# Tuning a minibinder against a LAGLIDADG endonuclease

The target, a bacterial protein with a LAGLIDADG homing endonuclease domain: MKNISSEQKSYLAGFLDGDGSIYVRLKPNITYKFGYQMIAYVAFFQSAKHREEFERVCKLIPFGMMRIRKDGILEYTISRQEEIIEFLLQIKNYLVMKKPQAELVLEVMKLRKDIQTQKDFNVLMNKIDQFRELNYSKKRKIREPVETIC

The starting 86-residue minibinder: SEEEEKKDKKTLKALAKALKEALKEVEEEEYDDEIERRLDKEDLKESLAAVKDLQKNGGDAEKVIIFLKAVVREYMGEEALEARFG

A model of the two together, with the target as the first chain:
């Protein structure tokens, strides 16, 4: 994304805030060292009625993949971790609504690179759980605060 | 042993039921985006296929059952897992 202006970054951030999604989770997978595969994406959505306009916007992003849903919605998805990092680093300071999600994903990506022990992985897992609560994914049991005894 | 196979059969049946319930919830719940719903459906369908494969072909069920319980925990929560499997 080296050739885009601040105005273009601000536009992409506004589009992500309004019609996009930032996502990360752990998928149980027996073939992975700690029993989980990390899955992440950044996505943009638009009606196929505006395909030409949407394609012009997506050309600002040198990576990612487009697909068309059966219901007539275009999905443009960035799912490679290094590309998600590059994209979010460029636009995070222009985000308003999804800035917390972008910052958490970047932190998760950094933690992932340095995992060596189960303890390291547990830190990553806790961060991903924080992210999923921001996105209203699934109801989770609320833990009691630890601060009640002193 | 015959008792271990019997226990595994009961556990696999309960796992299949739980995964089908989770899949129904994914279809009915409000999602932030349809990519997330699609990924959850794929995960649950793969897990259900793994249960059916063990039911049909057998094999070393212990590790796969542990992972299938982790899938149930991910989609239905810890209380639902405990209620179904102890």
């Amino acid at each position: 994304m080296k050739n885009i202006s601040s105005e273009q970054k601000s536009y992409l951030a506004g589009f992500l805030d309004g019609d996009g999604s930032i996502y990360v989770r752990l998928k149980p997978n027996i073939t992975y060292k700690f029993g989980y595969q990390m899955i992440a994406y950044v996505a943009f959505f638009q009606s196929a009625k505006h395909r030409e306009e949407f394609e012009r916007v997506c050309k600002l992003i040198p990576f990612g993949m487009m697909r068309i849903r059966k219901d007539g919605i275009l999905e443009y998805t960035i799912s490679r971790q290094e590309e998600i990092i590059e994209f979010l680093l460029q636009i995070k300071n222009y985000l308003v609504m999804k800035k917390p999600q972008a910052e958490l994903v970047l932190e998760v990506m950094k933690l992932r690179k340095d995992i060596q022990t189960q303890k390291d992985f547990n830190v990553l897992m806790n961060k991903i759980d924080q992210f999923r609560e921001l996105n209203y994914s699934k109801k989770r049991k609320i833990r009691e605060p630890v601060e009640t005894i002193c | 042993s015959e008792e271990e196979e019997k226990k595994d059969k009961k556990t696999l049946k309960a796992l299949a039921k739980a995964l089908k319930e989770a899949l129904k919830e994914v279809e009915e719940e409000e999602y932030d985006d349809e990519i997330e719903r699609r990924l959850d459906k794929e995960d649950l369908k793969e897990s259900l296929a793994a249960v059916k494969d063990l039911q049909k072909n057998g094999g070393d069920a212990e590790k796969v059952i542990i992972f299938l319980k982790a899938v149930v925990r991910e989609y239905m929560g810890e209380e639902a897992l405990e209620a179904r499997f102890g």

The binder's second helix lies across target strands bearing Tyr23, Arg25, Lys27, Tyr41 and Phe45, while its third meets target Pro28, Asn29 and Ile30. All structures here are modeled, and all binding outcomes are predicted from them rather than measured.

Each round alters the parent, the best design so far, and only improvements are carried forward. Residues belong to the binder unless marked as the target's.

## Around the target's Arg25

First, a quick check on p.Arg73Lys with p.Tyr75Arg: gain, loss, or wash? A predicted wash. Lys73 only grazes target Glu144. Position 75 gives up a hydrogen bond to target Arg25 and puts a positive charge near target Arg140, with no evident net cost.

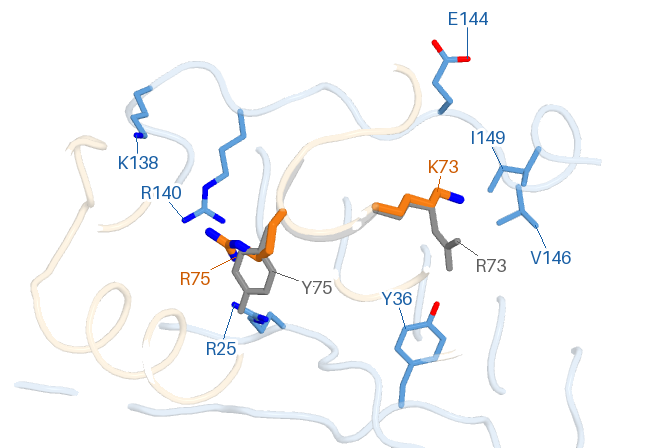
Substitutions p.Tyr75Arg and p.Arg73Lys, with old side chains gray, new ones orange, and target residues, including Arg25, Arg140 and Glu144, blue. Here and below, any dashes link polar atoms that lie close in one sampled model; the text follows the consensus of the predictions, so the two can differ.

Imagine the parent with only p.Glu28Asp and p.Asp40Glu changed: how does affinity compare? It is predicted to be higher, and both stay. Position 28 makes no lasting contact, while position 40 trades its salt bridge with target Arg25 for bridges to target Arg132, Lys138 and Arg140. Glutamate's extra reach may outweigh contacts lost elsewhere, including Glu74's bridge to target Arg132.

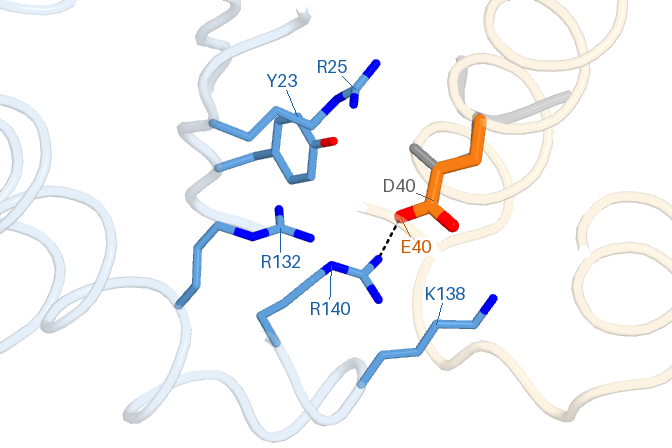
Substitution p.Asp40Glu with target Arg25, Arg132, Lys138 and Arg140.

Up, down, or flat: binding after p.Leu39Asp and p.Ile66Pro? Down, in the model. Position 39 swaps packing against target Tyr41 for a salt bridge to target Arg25, and position 66 loses a faint touch on target Thr148. Proline may also distort helix 3, since it cannot donate a backbone hydrogen bond.

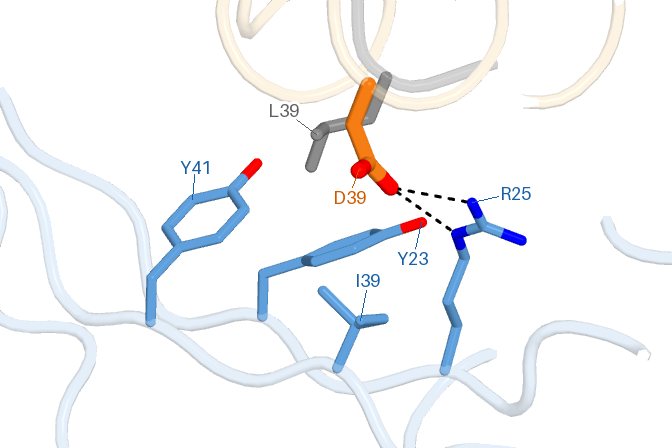
Substitution p.Leu39Asp with target Arg25 and Tyr41.

Do p.Arg73Glu and p.Glu74Asp improve recognition of the target? No, predicted recognition worsens. Position 73 loses its glancing contacts. Asp74 pairs with target Arg25, whereas Glu74 rests on target Pro28 and bridges target Arg140 and Arg143, so the shorter acid may lack useful reach.

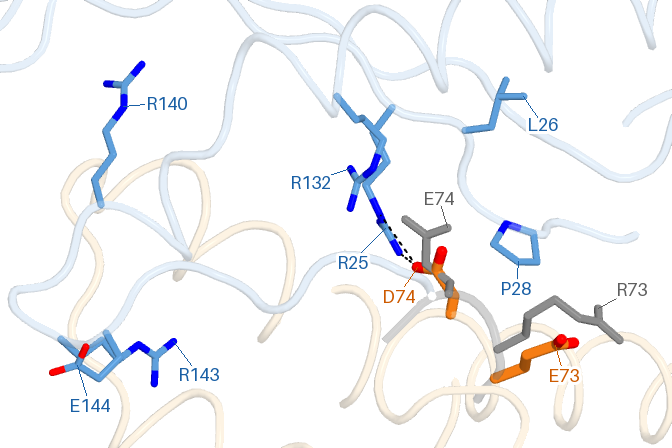
Substitutions p.Glu74Asp and p.Arg73Glu with target Arg25, Pro28, Arg140 and Arg143.

## The target's Pro28 loop and neighboring strands

Are p.Glu46Lys and p.Phe67Leu a gain, a loss, or a wash? A computed loss. Reversing the charge at 46 removes a salt bridge to target Lys27. Leu67 keeps the ring's contacts with target Pro28, Asn29 and Ile30 but misses target Ile149. Either substitution could be responsible.

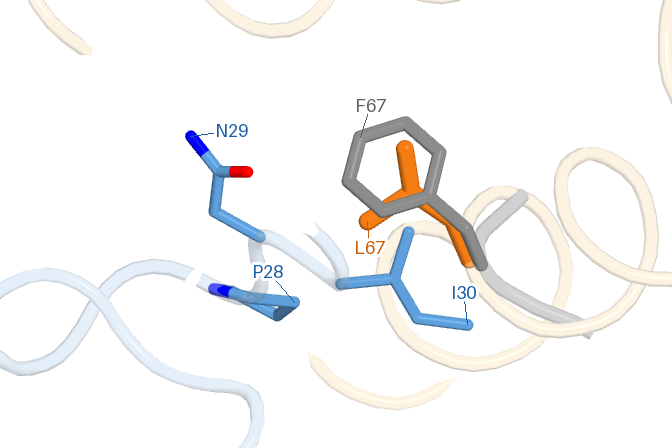
Substitution p.Phe67Leu with target Pro28, Asn29 and Ile30, the old binder overlaid on the new pose.

Suppose the parent instead takes p.Phe67Met and p.Glu78Arg: what happens to affinity? It is expected to fall. Of phenylalanine's partners, Met67 retains only target Ile30, and position 78 stops brushing target Lys141. A flexible chain may cover this loop less well than a broad ring.

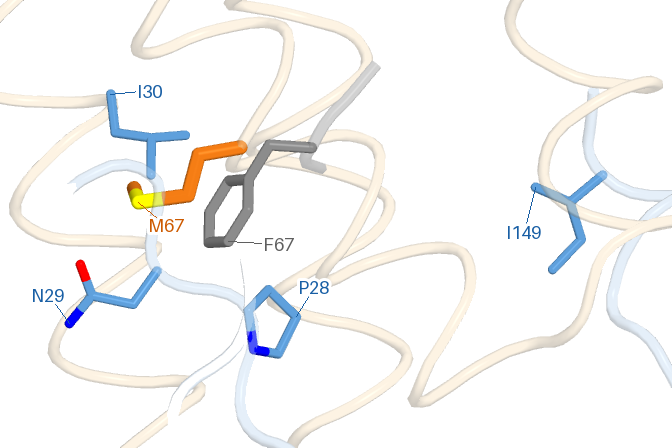
Substitution p.Phe67Met with target Pro28, Asn29, Ile30 and Ile149.

Is binding up, down, or flat with p.Asp8Tyr and p.Asp43Ser? Sharply up in the prediction, making this the new parent. Position 8 has no stable target contact either way. Asp43's salt bridges to target Arg25 and Lys27 give way to serine hydrogen bonds with target Asn29 and Gln37. The binder shifts, settling Asp33, Ile66 and Ala70 against target Phe45, Phe34 and Pro28, respectively. A small, neutral residue may allow better seating, though serine's share is not isolated.

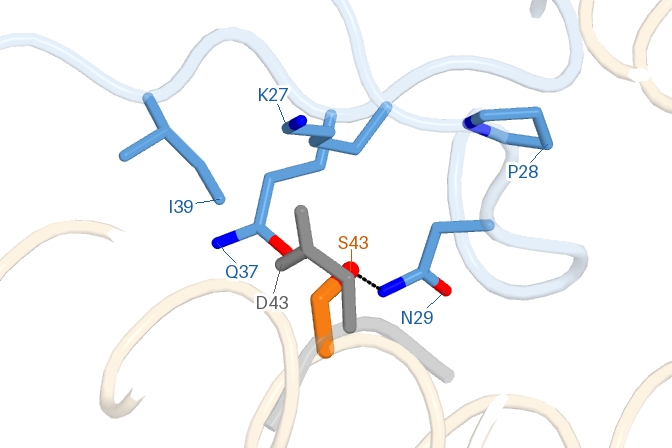
Substitution p.Asp43Ser with target Lys27, Asn29 and Gln37, the old binder overlaid on the new pose.

Does pairing p.Glu30Asp with p.Phe67Leu improve recognition? No, modeled recognition is far worse. Asp30 picks up target Ser137, and Leu67 still meets target Pro28, Asn29 and Ile30. Elsewhere, Glu40 gains a bridge to target Arg140 and Ala70 leaves target Gly35. These modest changes do not explain so large a drop.

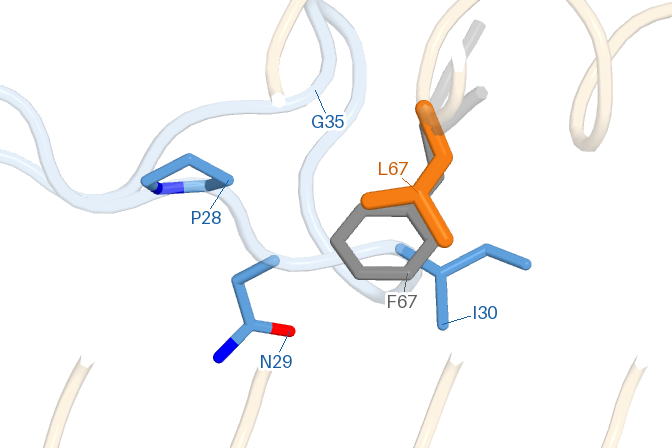
Substitution p.Phe67Leu with target Pro28, Asn29, Ile30 and Gly35.

Gain, loss, or wash for p.Lys17Gly with p.Leu39Met? The prediction is a wash. Position 17 engages nothing on the target, and methionine, hydrophobic like leucine, preserves the packing against target Ile39 and Tyr41.

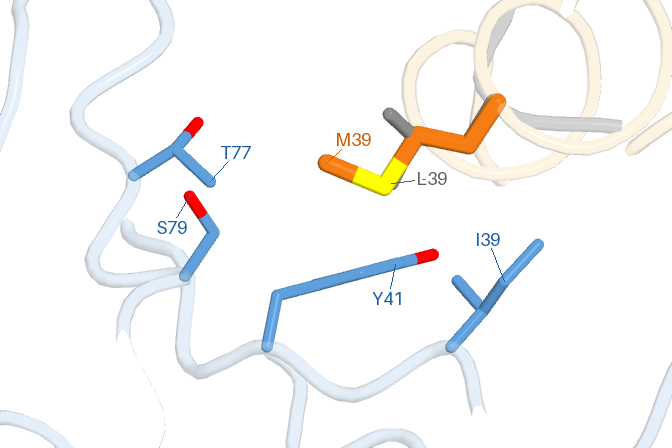
Substitution p.Leu39Met with target Ile39 and Tyr41.

Picture a version carrying p.Phe67Met and p.Arg73Trp: how does its affinity compare? It is predicted to be far below the parent's. Methionine again holds only target Ile30. In this parent, Arg73 lies against target Met125 and bridges target Asp129; uncharged tryptophan loses both and merely skims target residues 141–144. The binder also moves, breaking contacts from Ile66 and Ala70 to target Phe34, Gly35 and Tyr36, which suggests helix 3 is unseated.

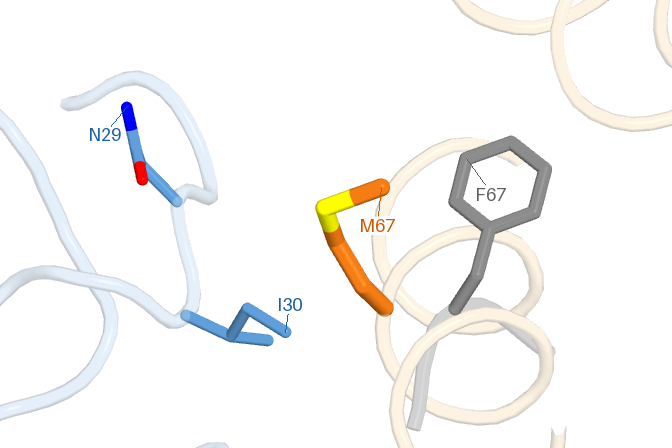
Substitution p.Phe67Met with target Asn29 and Ile30, the old binder overlaid on the new pose.

Up, down, or flat after p.Val64Gly and p.Val71Ala? Computed binding goes up, and both join the parent. Position 64 still just grazes target Ile30. Ala71 nestles against target Pro28, which valine only brushes, while Glu74 loses contact with target Tyr36. Shedding branched side chains may let the helix sit closer, but neither substitution is tested alone.

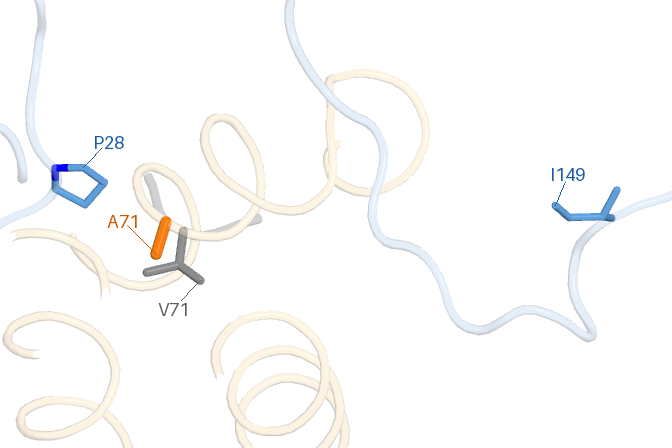
Substitution p.Val71Ala with target Pro28 and Ile149.

## The target's sheet and its edges

Do p.Tyr31Arg and p.Arg38Val confer better recognition? No, it is predicted to worsen. Position 31 loses a light touch on target Ser137. Val38 removes a positive charge near target Arg67, but also the salt bridge to target Glu75, which may matter more. Glu40 and Ala70 let go of target Arg25 and Pro28 as well.

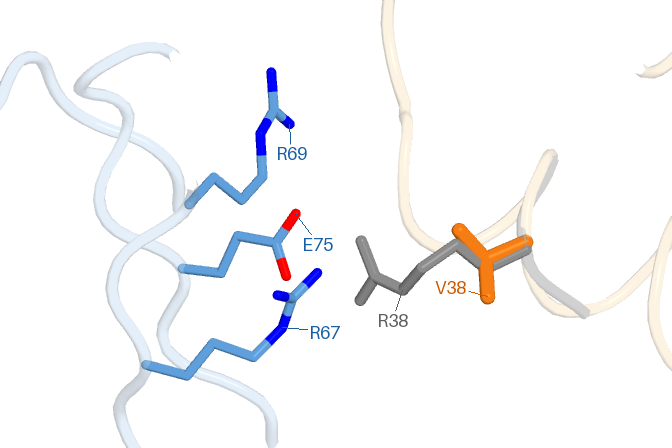
Substitution p.Arg38Val with target Arg67, Arg69 and Glu75.

A quick check on p.Glu40Tyr with p.Glu78Asp: gain, loss, or wash? A modeled wash. Tyr40 forfeits the bridge to target Arg25 and leans on target Lys141, while Asp78 forms a new bridge to target Arg140. Ser43 now hydrogen-bonds to target Arg25, so the trades plausibly cancel.

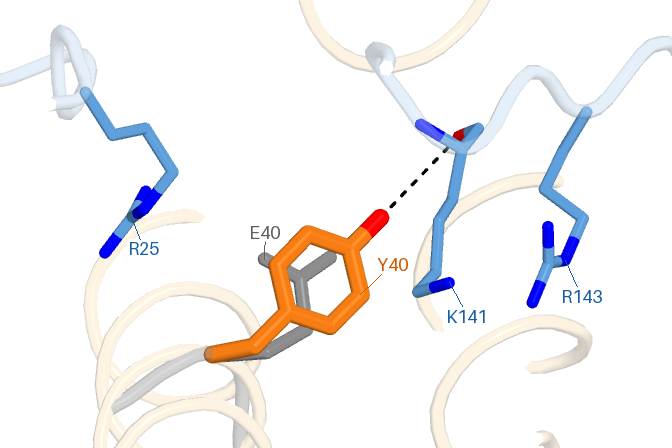
Substitution p.Glu40Tyr with target Arg25, Lys141 and Arg143.

Imagine adding p.Glu36Phe and p.Glu46Tyr: where does affinity land? Below the parent's, by prediction. Phe36 keeps target Tyr23 and adds target Ser21, but loses the backbone hydrogen bond to target Tyr41. Tyr46 replaces the salt bridge to target Lys27 with packing there and a hydrogen bond to target Asn29. The binder repositions and Asp33 also loses target Tyr41, suggesting the bulky rings disturb the fit.

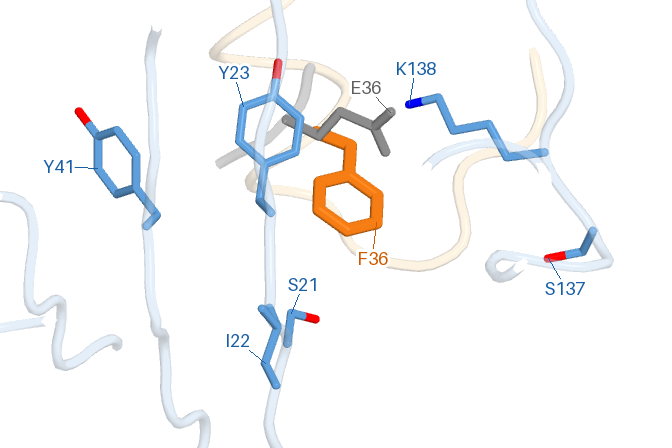
Substitution p.Glu36Phe with target Ser21, Tyr23 and Tyr41.

Does binding go up, go down, or stay flat with p.Leu39Asp and p.Glu46Gln? Flat, in the model. Asp39 leaves target Tyr41 to bridge target Arg25 and Lys27, perhaps compensating as neutral Gln46 drops its own bridge to that lysine. This casts suspicion on proline in the earlier p.Leu39Asp round, although the parents differ.

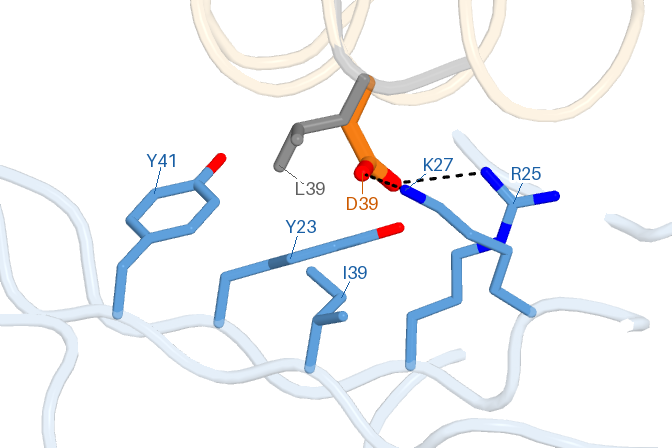
Substitution p.Leu39Asp with target Arg25, Lys27 and Tyr41.

Is recognition improved by p.Leu54Ala and p.Tyr75Phe? No, computed recognition declines. Phe75 still rests on target Pro28, but Ala54 loses leucine's contact with target Ile30, a plausible hydrophobic cost. Salt bridges also reshuffle, with Glu40 and Glu74 both leaving target Arg25.

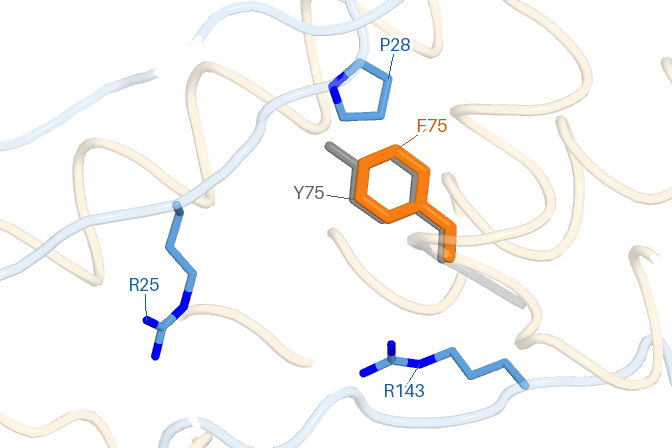
Substitution p.Tyr75Phe with target Arg25, Pro28 and Arg143.

What about p.Ile35Val with p.Glu36Gln: gain, loss, or wash? An expected wash. The shorter Val35 loses target Glu75 but still covers target Tyr41 and Phe45. Gln36 keeps glutamate's contacts and adds a hydrogen bond to target Tyr23, so charge seems dispensable here.

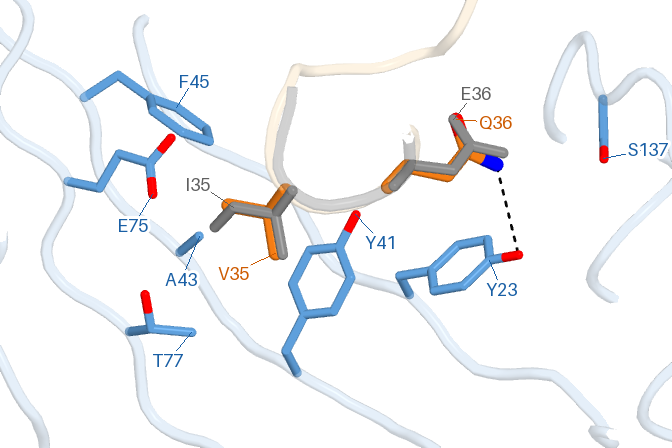
Substitutions p.Ile35Val and p.Glu36Gln with target Tyr23, Tyr41, Phe45 and Glu75.

## The whole interface

The best design combines p.Asp8Tyr, p.Glu28Asp, p.Asp40Glu, p.Asp43Ser, p.Val64Gly and p.Val71Ala. It is predicted to bind far better than the start, with a confidently modeled interface.

Its sequence: SEEEEKKYKKTLKALAKALKEALKEVEDEEYDDEIERRLEKESLKESLAAVKDLQKNGGDAEKGIIFLKAAVREYMGEEALEARFG

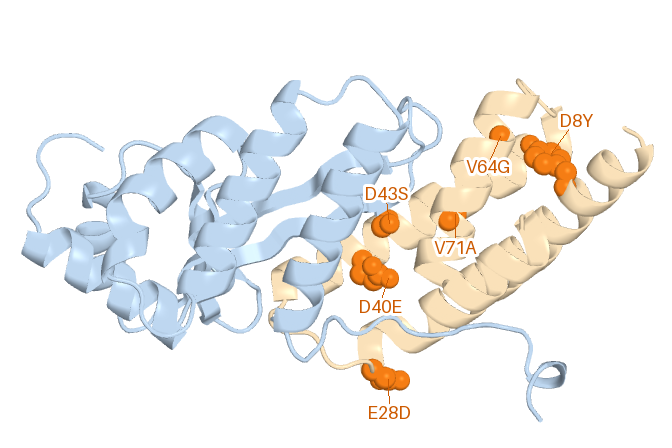
The final complex, with the target pale blue, the binder pale orange and substituted side chains as orange spheres.

On the target's sheet, the predictions favor a branched hydrophobe at binder position 35, hydrogen bonds from Asp33 and position 36 to target Tyr41, and Arg38 paired with target Glu75. They also favor acids facing target Arg25 and Lys27, with some latitude among positions 39, 40 and 46.

Around the target's Pro28 loop, they favor Phe67 and Leu54 beside small residues at 43 and 71, with Arg73 reaching target Asp129 and Glu74 reaching target arginines. They disfavor replacing Phe67's ring, putting proline in helix 3, removing the positive charge at 38 or 73, and crowding 36 and 46 with aromatics. Because every round pairs two substitutions, each single-position preference remains an inference.